# An antibody Fv at the helical surface of a fungal cyclin domain

An arginine projected from one helix of the target, flanked in sequence by two isoleucines, and a tryptophan of the starting antibody rested against it. The target was a cyclin N-terminal domain-containing protein from *Basidiobolus meristosporus* CBS 931.73.

Target sequence: MRLWYGVEHQRGHMLEVFCDRVLAWCETSPSIIYLAFKYLQRLKQYCPSLSGSAGSEIRILSIALLIAHKYLEDRPFNSRTWSVITGLPAKEIEVMEREFLACIRYQVHVSSGEYHKWKQLIDFHNDQYLQMIPWQYNS

Starting Fv: VH: EVQLQQSGAELVRPGASVKLSCKASGYPFYIHDMHWVKQTPVHGLEWIGAINPNDGKTVYNQKFKGKATLTADISSTTAYMELRSLTSEDSAVYFCISKGMISQTDYWGQGTTLTVSS VL: DIVMTQSPSSLAVSAGEKVTLSCKSSQSLLNSIDGFNYLAWYQQKPGLSPTLLIYWAKYRHSGVPDRFTGSGSGTDFTLTITSVQAEDLAVYYCKQDYDGITFGGGTKLEIK

Modelled complex:
């Protein structure tokens, strides 16, 4: 991300904030990342093709992370915090979250067994889950 | 394909109400919001409001609160807009618009012409 | 409410000419956090419904010919059509969805 600083300075400032948050979770709370990717898998499974624009992957991932954070955290970030992280208006995030949840039929629970099987699959491929584009990720 | 088939042209008298329909096909109806827009030569395109078919929540342009009521029926994949207390100012073409969750792409119906005349 | 002002209200050009359409907003549409301008351009051919041409000021919607180019940032936006064709006869609208949804008044493009 910092390598892009000179080229994507306007976007890189906000994208840098988002990516720094995600990278911190990779070290301190990786379950948020694994769960967000599981939600992206469910999204593709239940709601075929919501992708379209060049920026939609980041917004889709942002909403998946939001849902995973709410599921796992005692004190989840409020809409204002997510607006700062993603650059999306809070009302836009609310609409996007509702649409996302409807797409996955509100199935936000992931059992312990399912979670660990999912984690093993990701760890086995040695993938950087932060580098996966949601619409390319399906298994 | 996403298709939005709107109801046919309406000719109504002042003071009446009318209910316009928008039948969606080609996508899971509940994953998109349905928007409505008014078009006149004088004012161009004006956003009326939107409905989420999953929970029936609505958002209205303040200008159209009390004039327009939006509803949706998931089982028939149809959205409706009722316009009440019609006047000649309500004569317009009305479009329904299906808007995707993440995509900036939207789909427009063919439009319904409403004429309010004595 | 964010007011969207389009100019000119109408114009006529010969096929093959370059056209530039203006859209100005009463407030900036640039989201400094994600870097996107929340502005879209629509084309409405006679007797048809509007169709999306450009989103976030500069991104062409799928299937839109590359002769259509969106540019600008903040409050000043431009739609450019390089080498206008007969089929481009339409009214062109800009729309903001930064705060609420409002449309410009439209620009009518005629081909001589």
């Amino acid at each position: 991300m910092r390598l892009w600083y000179g080229v994507e300075h306007q976007r890189g400032h906000m994208l840098e904030v988002f990516c720094d948050r995600v990278l911190a979770w990779c070290e301190t709370s990786p379950s948020i990342i694994y769960l967000a990717f599981k939600y992206l898998q469910r999204l593709k499974q239940y709601c075929p093709s919501l992708s379209g624009s060049a920026g939609s992957e980041i917004r889709i991932l942002s909403i998946a992370l939001l849902i995973a954070h709410k599921y796992l955290e005692d004190r989840p970030f409020n809409s204002r915090t997510w607006s700062v992280i993603t650059g999306l208006p809070a009302k836009e995030i609310e609409v996007m979250e509702r649409e996302f949840l409807a797409c996955i039929r509100y199935q936000v629970h992931v059992s312990s067994g399912e979670y660990h099987k999912w984690k093993q699959l990701i760890d086995f491929h040695n993938d950087q889950y932060l580098q996966m584009i949601p619409w390319q990720y399906n298994s | 394909e996403v298709q939005l088939q709107q109801s046919g042209a309406e000719l109504v008298r002042p003071g009446a109400s009318v209910k316009l329909s928008c039948k969606a096909s080609g996508y899971p109806f509940y994953i998109h919001d349905m928007h409505w827009v008014k078009q006149t030569p004088v004012h161009g395109l004006e956003w009326i409001g939107a409905i989420n078919p999953n929970d029936g929540k609505t958002v209205y342009n303040q200008k159209f609160k009390g004039k327009a009521t939006l509803t949706a029926d998931i089982s028939s994949t149809t959205a409706y807009m009722e316009l009440r207390s019609l006047t000649s100012e309500d004569s317009a073409v009305y479009f329904c618009i299906s808007k995707g969750m993440i995509s900036q792409t939207d789909y427009w119906g063919q439009g319904t012409t409403l004429t309010v005349s004595s | 409410d964010i007011v969207m002002t389009q100019s000119p209200s109408s114009l006529a050009v010969s096929a093959g000419e370059k056209v530039t359409l203006s859209c100005k907003s009463s407030q900036s549409l640039l989201n400094s956090i994600d870097g996107f301008n929340y502005l879209a351009w629509y084309q409405q051919k006679p007797g048809l419904s509007p169709t999306l041409l450009i989103y976030w000021a500069k991104y062409r919607h799928s299937g839109v010919p590359d002769r259509f180019t969106g540019s600008g940032s903040g409050t000043d936006f431009t739609l450019t059509i390089t080498s206008v064709q007969a089929e481009d006869l339409a009214v062109y609208y800009c729309k903001q969805d930064y705060d609420g949804i409002t449309f410009g008044g439209g620009t009518k493009l005629e081909i001589k």

All structures here were modeled, and the binding effects estimated from them were not tested experimentally. Antibody residues carry VH or VL and are numbered sequentially along each chain; unprefixed residues belong to the target. Each variant was built on the baseline, the best design so far, and compared with it.

## The rim of the site

Glutamate in place of VL Gly35, in CDR-L1, left computed binding about level. The glycine had only grazed Arg11, and the glutamate grazed Arg11 and Gly12 without forming a salt bridge. The starting design remained the baseline.

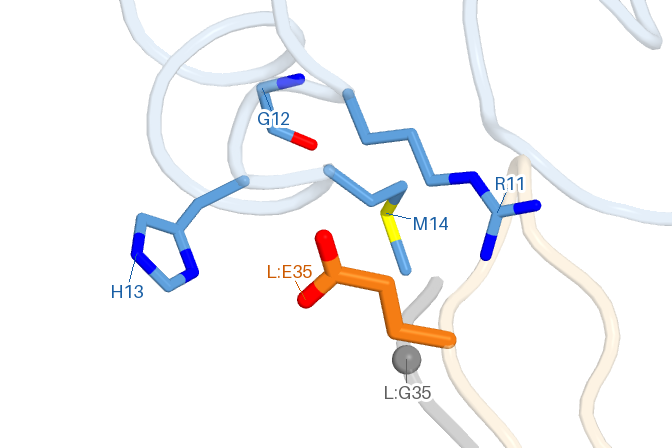
Glutamate (orange) in place of VL Gly35 (gray), with target Arg11, Gly12, His13 and Met14 in blue. These views use one predicted model apiece and draw its polar contacts as dashes; the text follows the consensus of the predictions, so the two can differ.

Valine in place of VH Tyr30, with glutamate in place of VL Tyr59, gave a predicted loss. VH Tyr30 had lain against Ala102 and hydrogen-bonded to Arg105, whereas VL Tyr59 merely brushed Ala54. Valine's short, nonpolar side chain could not supply that bond, but the variant's placement was too uncertain to blame either substitution.

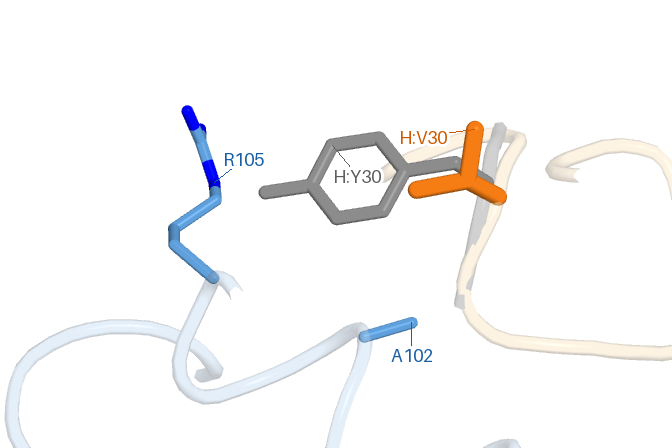
Valine in place of VH Tyr30, overlaid on the earlier pose beside Ala102 and Arg105.

## The VH loops around Glu99

Aspartate in place of VH His32 and glutamine in place of VH Gly100 brought a large predicted gain and became the baseline. Both old residues had scarcely reached Glu99. Now the antibody shifted, the glutamine in CDR-H3 met Leu50, and the aspartate in CDR-H1 lay against Glu99 despite their shared charge.

VH Ile31 left Cys103 for Arg98 and Glu99, adding a backbone hydrogen bond to Arg98, while VH Tyr30 stopped packing against Arg105 and VH Asp55 lost its salt bridge to Arg98. Because neighboring acids normally repel, the benefit may have come from the new seating as a whole. Neither substitution was tested alone.

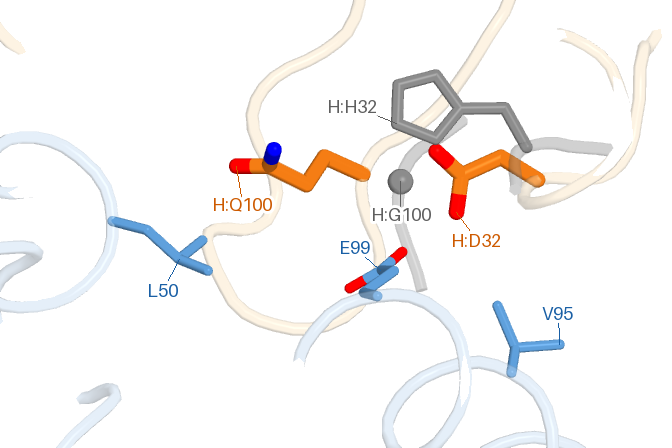
Aspartate in place of VH His32 and glutamine in place of VH Gly100 near Leu50, Val95 and Glu99, with the old binder overlaid on the new pose.

Computed binding went down with arginine in place of VH Asp33. Neither side chain held a steady target contact, although neighboring VH Asp32 lost its packing against Glu99. A positive charge may have been unwelcome near Lys91.

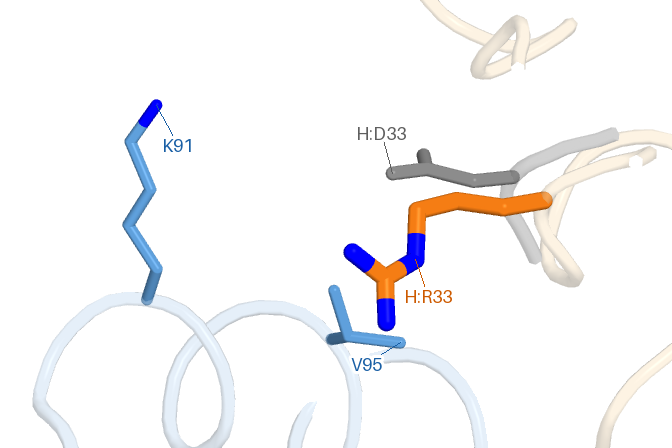
Arginine in place of VH Asp33, with Lys91 and Val95.

Lysine in place of VH Met101, together with phenylalanine in place of VH Ile102, was strongly disfavored by the calculation. The methionine had rested on Glu92, Val95 and Met96, and the isoleucine among Leu50, Ile60, Met96 and Glu99. Both made backbone hydrogen bonds to Glu99. No reliable pose emerged, so a charge, a bulky ring or both presumably disturbed this largely hydrophobic fit.

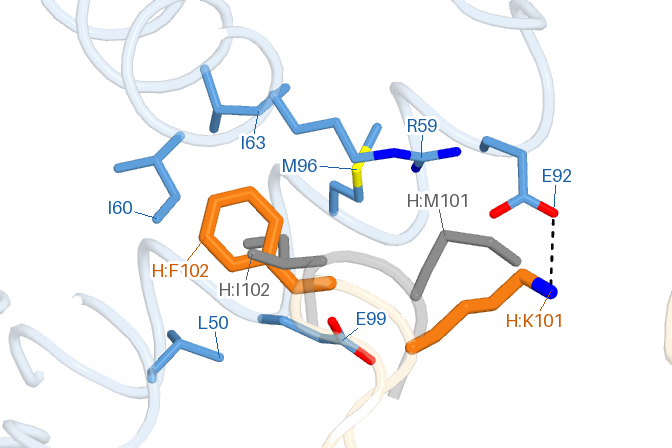
Lysine in place of VH Met101 and phenylalanine in place of VH Ile102, with Leu50, Ile60, Glu92, Met96 and Glu99.

## Around the target's Ser53–Gly55 loop

Glycine in place of VH Asn52 and tyrosine in place of VL Phe36 made little predicted difference. The glycine gave up a faint contact with Arg98. Where the phenylalanine had skimmed Gly55, tyrosine hydrogen-bonded to its backbone and leaned on Arg11. VH Asp33 also paired with Lys91, yet these added contacts did not improve on the baseline.

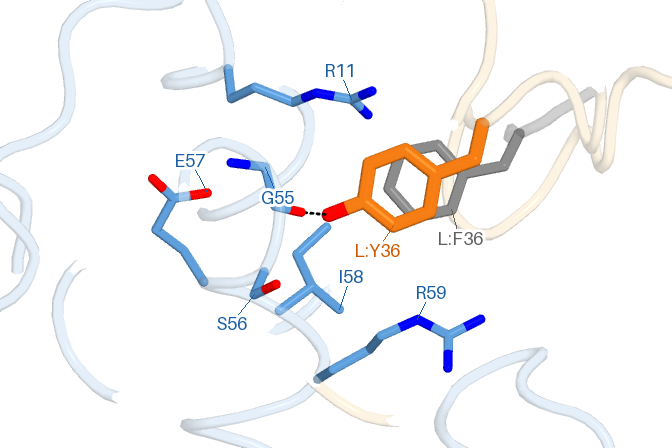
Tyrosine in place of VL Phe36, with Arg11 and the stretch from Gly55 to Arg59.

A large predicted loss followed alanine in place of VH Ser103 and phenylalanine in place of VL Tyr55. The serine had lightly touched Leu50, Ser53 and Ser56, while the framework tyrosine lay on Ala54 and hydrogen-bonded to its backbone. Each substitution removed a hydroxyl. The tyrosine's bond was a plausible casualty, but the variant could not be placed reliably, and the two effects were not separated.

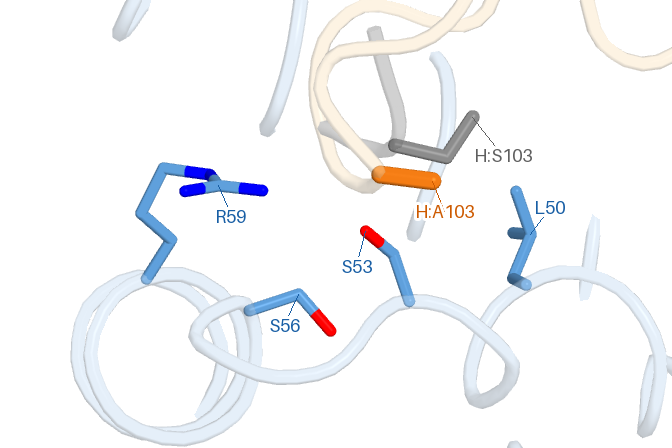
Alanine in place of VH Ser103, with Leu50, Ser53, Ser56 and Arg59.

With histidine in place of VH Ile102, computed binding went down sharply. This substitution alone left the complex without a dependable pose. A flat, polar ring probably could not replace a branched hydrocarbon among Leu50, Ile60 and Met96, and shape may also have troubled the earlier phenylalanine.

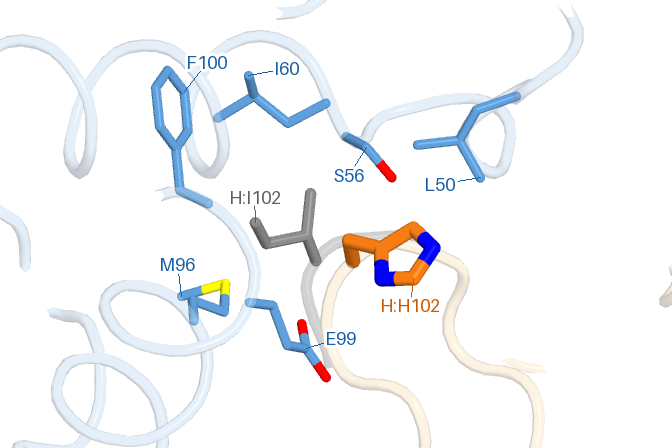
Histidine in place of VH Ile102, with Leu50, Ile60, Met96, Glu99 and Phe100.

## CDR-H2 facing Lys91

Glutamate in place of VH Val59 was essentially neutral in the calculation. Like the valine, it only just reached Lys91, and the opposite charges formed no salt bridge.

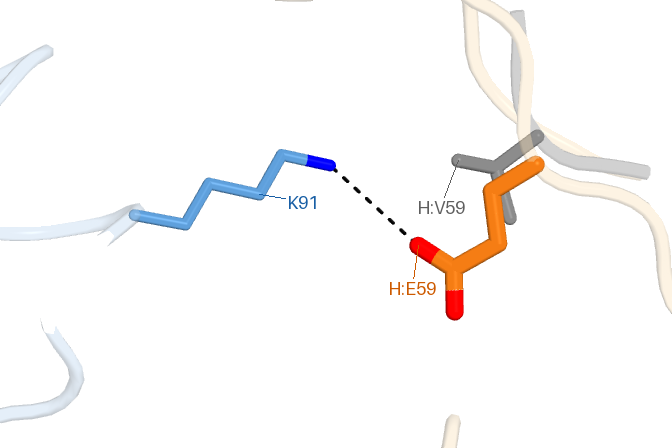
Glutamate in place of VH Val59, with Lys91.

Glutamate in place of VH Asn52, plus aspartate in place of VH Val59, also left computed binding about the same. The glutamate exchanged a glancing contact with Arg98 for a salt bridge to Lys91, which VH Asp33 joined, while VH Asp59 found no steady partner. The contacts did not explain why the new bridges brought no benefit.

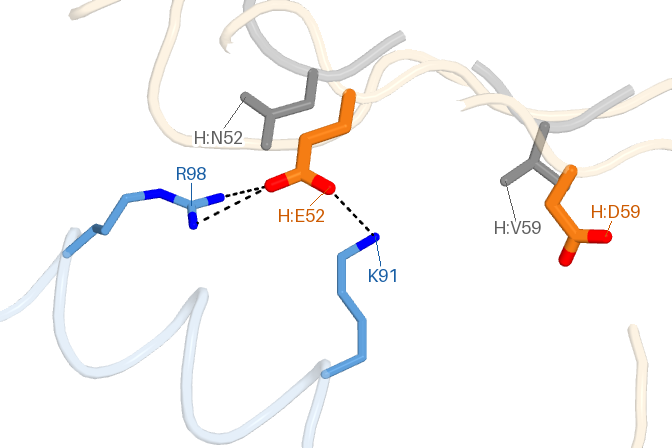
Glutamate in place of VH Asn52 and aspartate in place of VH Val59, with Lys91 and Arg98.

## Around Arg59 and Arg98

The prediction hardly moved with methionine in place of both VH Tyr30 and VL Trp56. The first substitution removed a hydrogen bond to Tyr106. The second reduced broad packing over Gly55, Ser56 and Arg59 to a light touch on Arg59. New CDR-H3 contacts with Ser53, Arg59 and Phe100 may have compensated. Neither ring seemed indispensable, but the baseline stood.

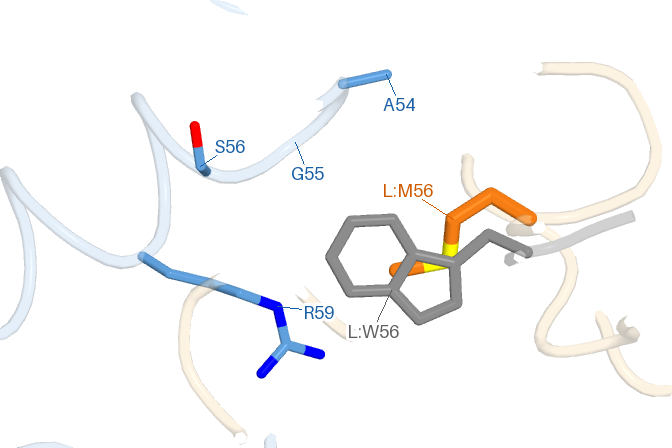
Methionine in place of VL Trp56, with Ala54, Gly55, Ser56 and Arg59.

Valine in place of VH Ile31, combined with lysine in place of VH Met101, was disfavored by the calculation. Valine kept the packing against Arg98 and Glu99 but lost Ala102 and the backbone bond to Arg98. Lysine retained methionine's neighbors and added a salt bridge to Glu92, while VH Gln100 came away from Leu50. The cost could have lain in the lost contacts or in holding a charge beside Val95 and Met96.

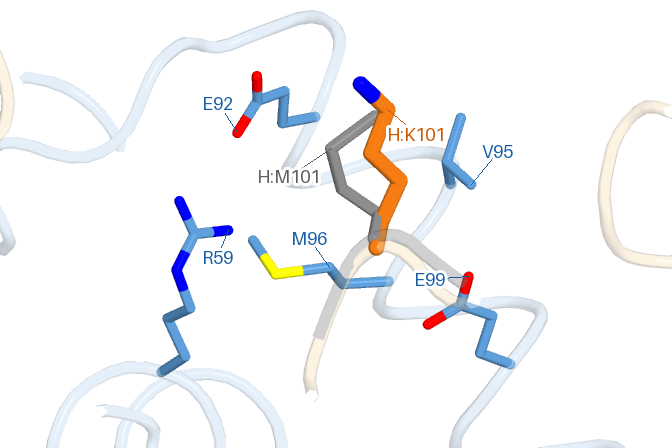
Lysine in place of VH Met101, with Arg59, Glu92, Val95, Met96 and Glu99.

Aspartate in place of VH Asn52 produced a predicted gain and was carried forward. The asparagine had barely reached Arg98, whereas the similarly sized acid formed salt bridges with both Lys91 and Arg98. Nearby, VH Asp33 paired with Lys91 and VH Asn54 met Arg98, though VH Ile31 left Ala102.

The VH Asp33 bridge had also appeared in the neutral variants carrying glycine or glutamate at VH position 52, and that glutamate had bridged only to Lys91. Engaging both basic residues from one position was therefore the likelier advantage.

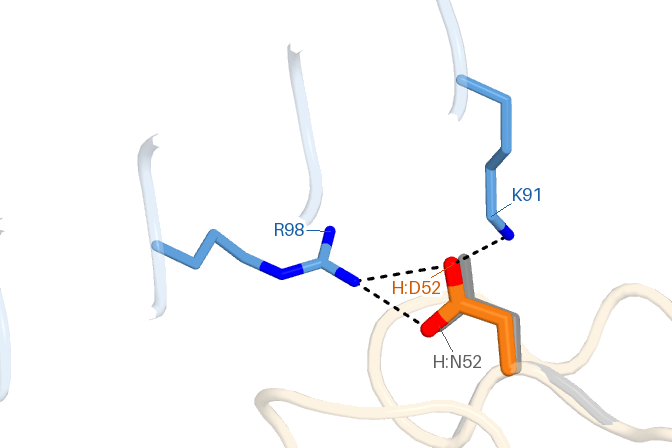
Aspartate in place of VH Asn52 near Lys91 and Arg98, with the old binder overlaid on the new pose.

## The VL loops and CDR-H1

Leucine in place of VL Asp34 left computed binding roughly unchanged and was not kept. It traded a salt bridge to Arg59 for packing against Phe18, Ile58, Thr86 and Leu88. The mostly hydrophobic patch apparently repaid about what the charge pair had been worth.

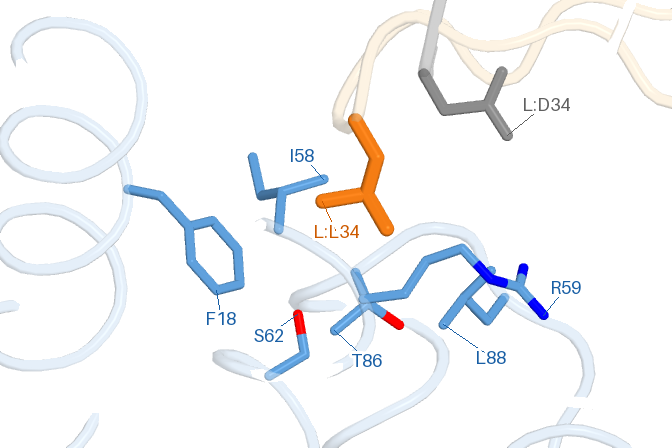
Leucine in place of VL Asp34, with Phe18, Ile58, Arg59, Thr86 and Leu88.

Tyrosine in place of VH Asp32 and methionine in place of VL Tyr98 led to a large predicted loss. The new tyrosine replaced a like-charge encounter with a hydrogen bond to Glu99 and also lay against Val95. VL position 98, in CDR-L3, had no steady target contact before or after. VH Asn54 left Arg98 and VL Tyr38 lost a hydrogen bond to Arg59, but the contacts offered no clear reason for so steep a fall.

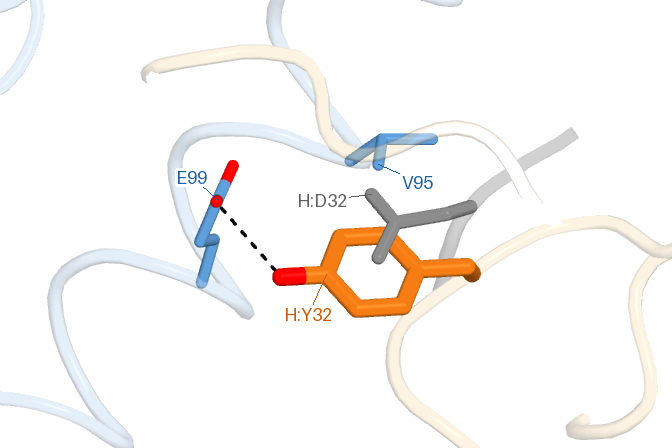
Tyrosine in place of VH Asp32, with Val95 and Glu99.

Histidine in place of VH Asp32, with asparagine in place of VH Asp33, sent computed binding down. The restored histidine hydrogen-bonded to Glu99, but the asparagine lost the Lys91 salt bridge and only skimmed Val95 and Arg98. That lost charge may have mattered, and once again a variant that relieved the apparent repulsion at Glu99 fell short of the baseline.

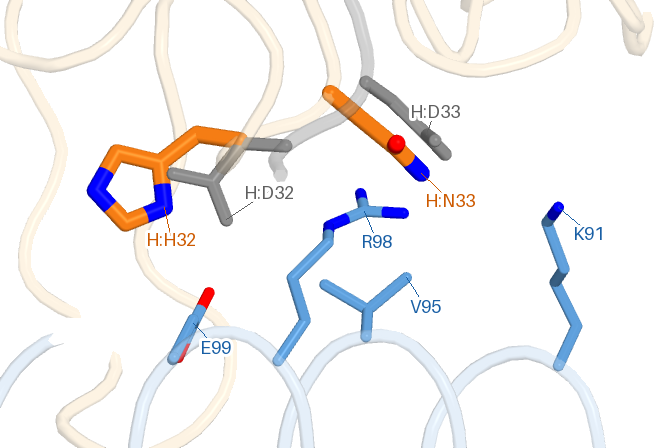
Histidine in place of VH Asp32 and asparagine in place of VH Asp33, with Lys91, Val95, Arg98 and Glu99.

Leucine in place of VL Asp34, now with aspartate in place of VL Trp56, was favored by the calculation and became the baseline. Leucine again left Arg59 for Phe18, Ile58, Thr86 and Leu88. This time the new aspartate in CDR-L2 supplied a salt bridge to Arg59, replacing the tryptophan's packing. Since leucine alone had been neutral, the gain plausibly came from covering the patch while keeping the arginine paired. The aspartate was never tried alone.

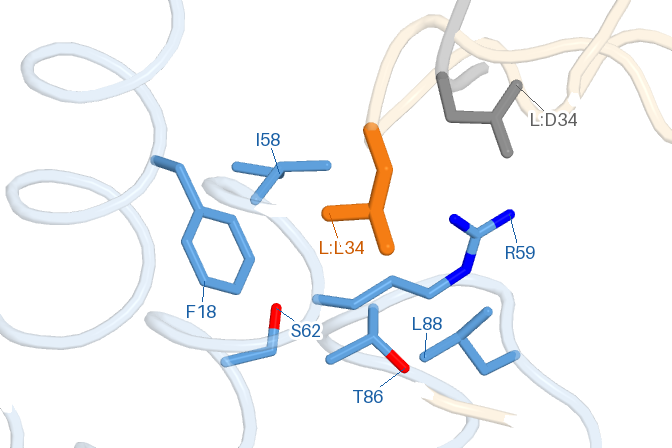
Leucine in place of VL Asp34, shown among Phe18, Ile58, Arg59, Ser62, Thr86 and Leu88.

## The whole interface

That variant was the best overall, with a confidently modeled interface and a large predicted gain over the start. It carried VH Asp32, VH Asp52, VH Gln100, VL Leu34 and VL Asp56.

Final Fv: VH: EVQLQQSGAELVRPGASVKLSCKASGYPFYIDDMHWVKQTPVHGLEWIGAIDPNDGKTVYNQKFKGKATLTADISSTTAYMELRSLTSEDSAVYFCISKQMISQTDYWGQGTTLTVSS VL: DIVMTQSPSSLAVSAGEKVTLSCKSSQSLLNSILGFNYLAWYQQKPGLSPTLLIYDAKYRHSGVPDRFTGSGSGTDFTLTITSVQAEDLAVYYCKQDYDGITFGGGTKLEIK

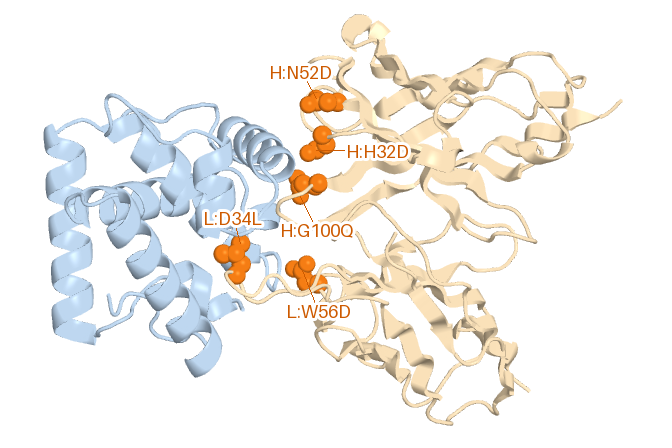
The final complex, with the target pale blue, the binder pale orange and the side chains that differ from the start as orange spheres.

The predictions favored a hydrophobic center, with VH Met101 against Met96, VH Ile102 among Leu50, Ile60, Met96 and Phe100, and backbone hydrogen bonds from both to Glu99. Around it they favored short acids facing basic residues: VH Asp52 between Lys91 and Arg98, VH Asp33 at Lys91, and VL Asp56 at Arg59, accompanied by VL Leu34 on the Phe18 patch. VH Asp32 and VH Gln100 were favored as a pair, despite the nearby Glu99.

The calculation disfavored histidine at VH position 102 and arginine at VH position 33. Paired substitutions also argued, less directly, against phenylalanine at VH position 102, lysine at VH position 101, replacing VH Asp32, and removing the hydroxyls of VL Tyr55 and VH Ser103 together. An extra hydrogen bond or salt bridge was often not enough for a predicted gain, so each had to be weighed against what it displaced.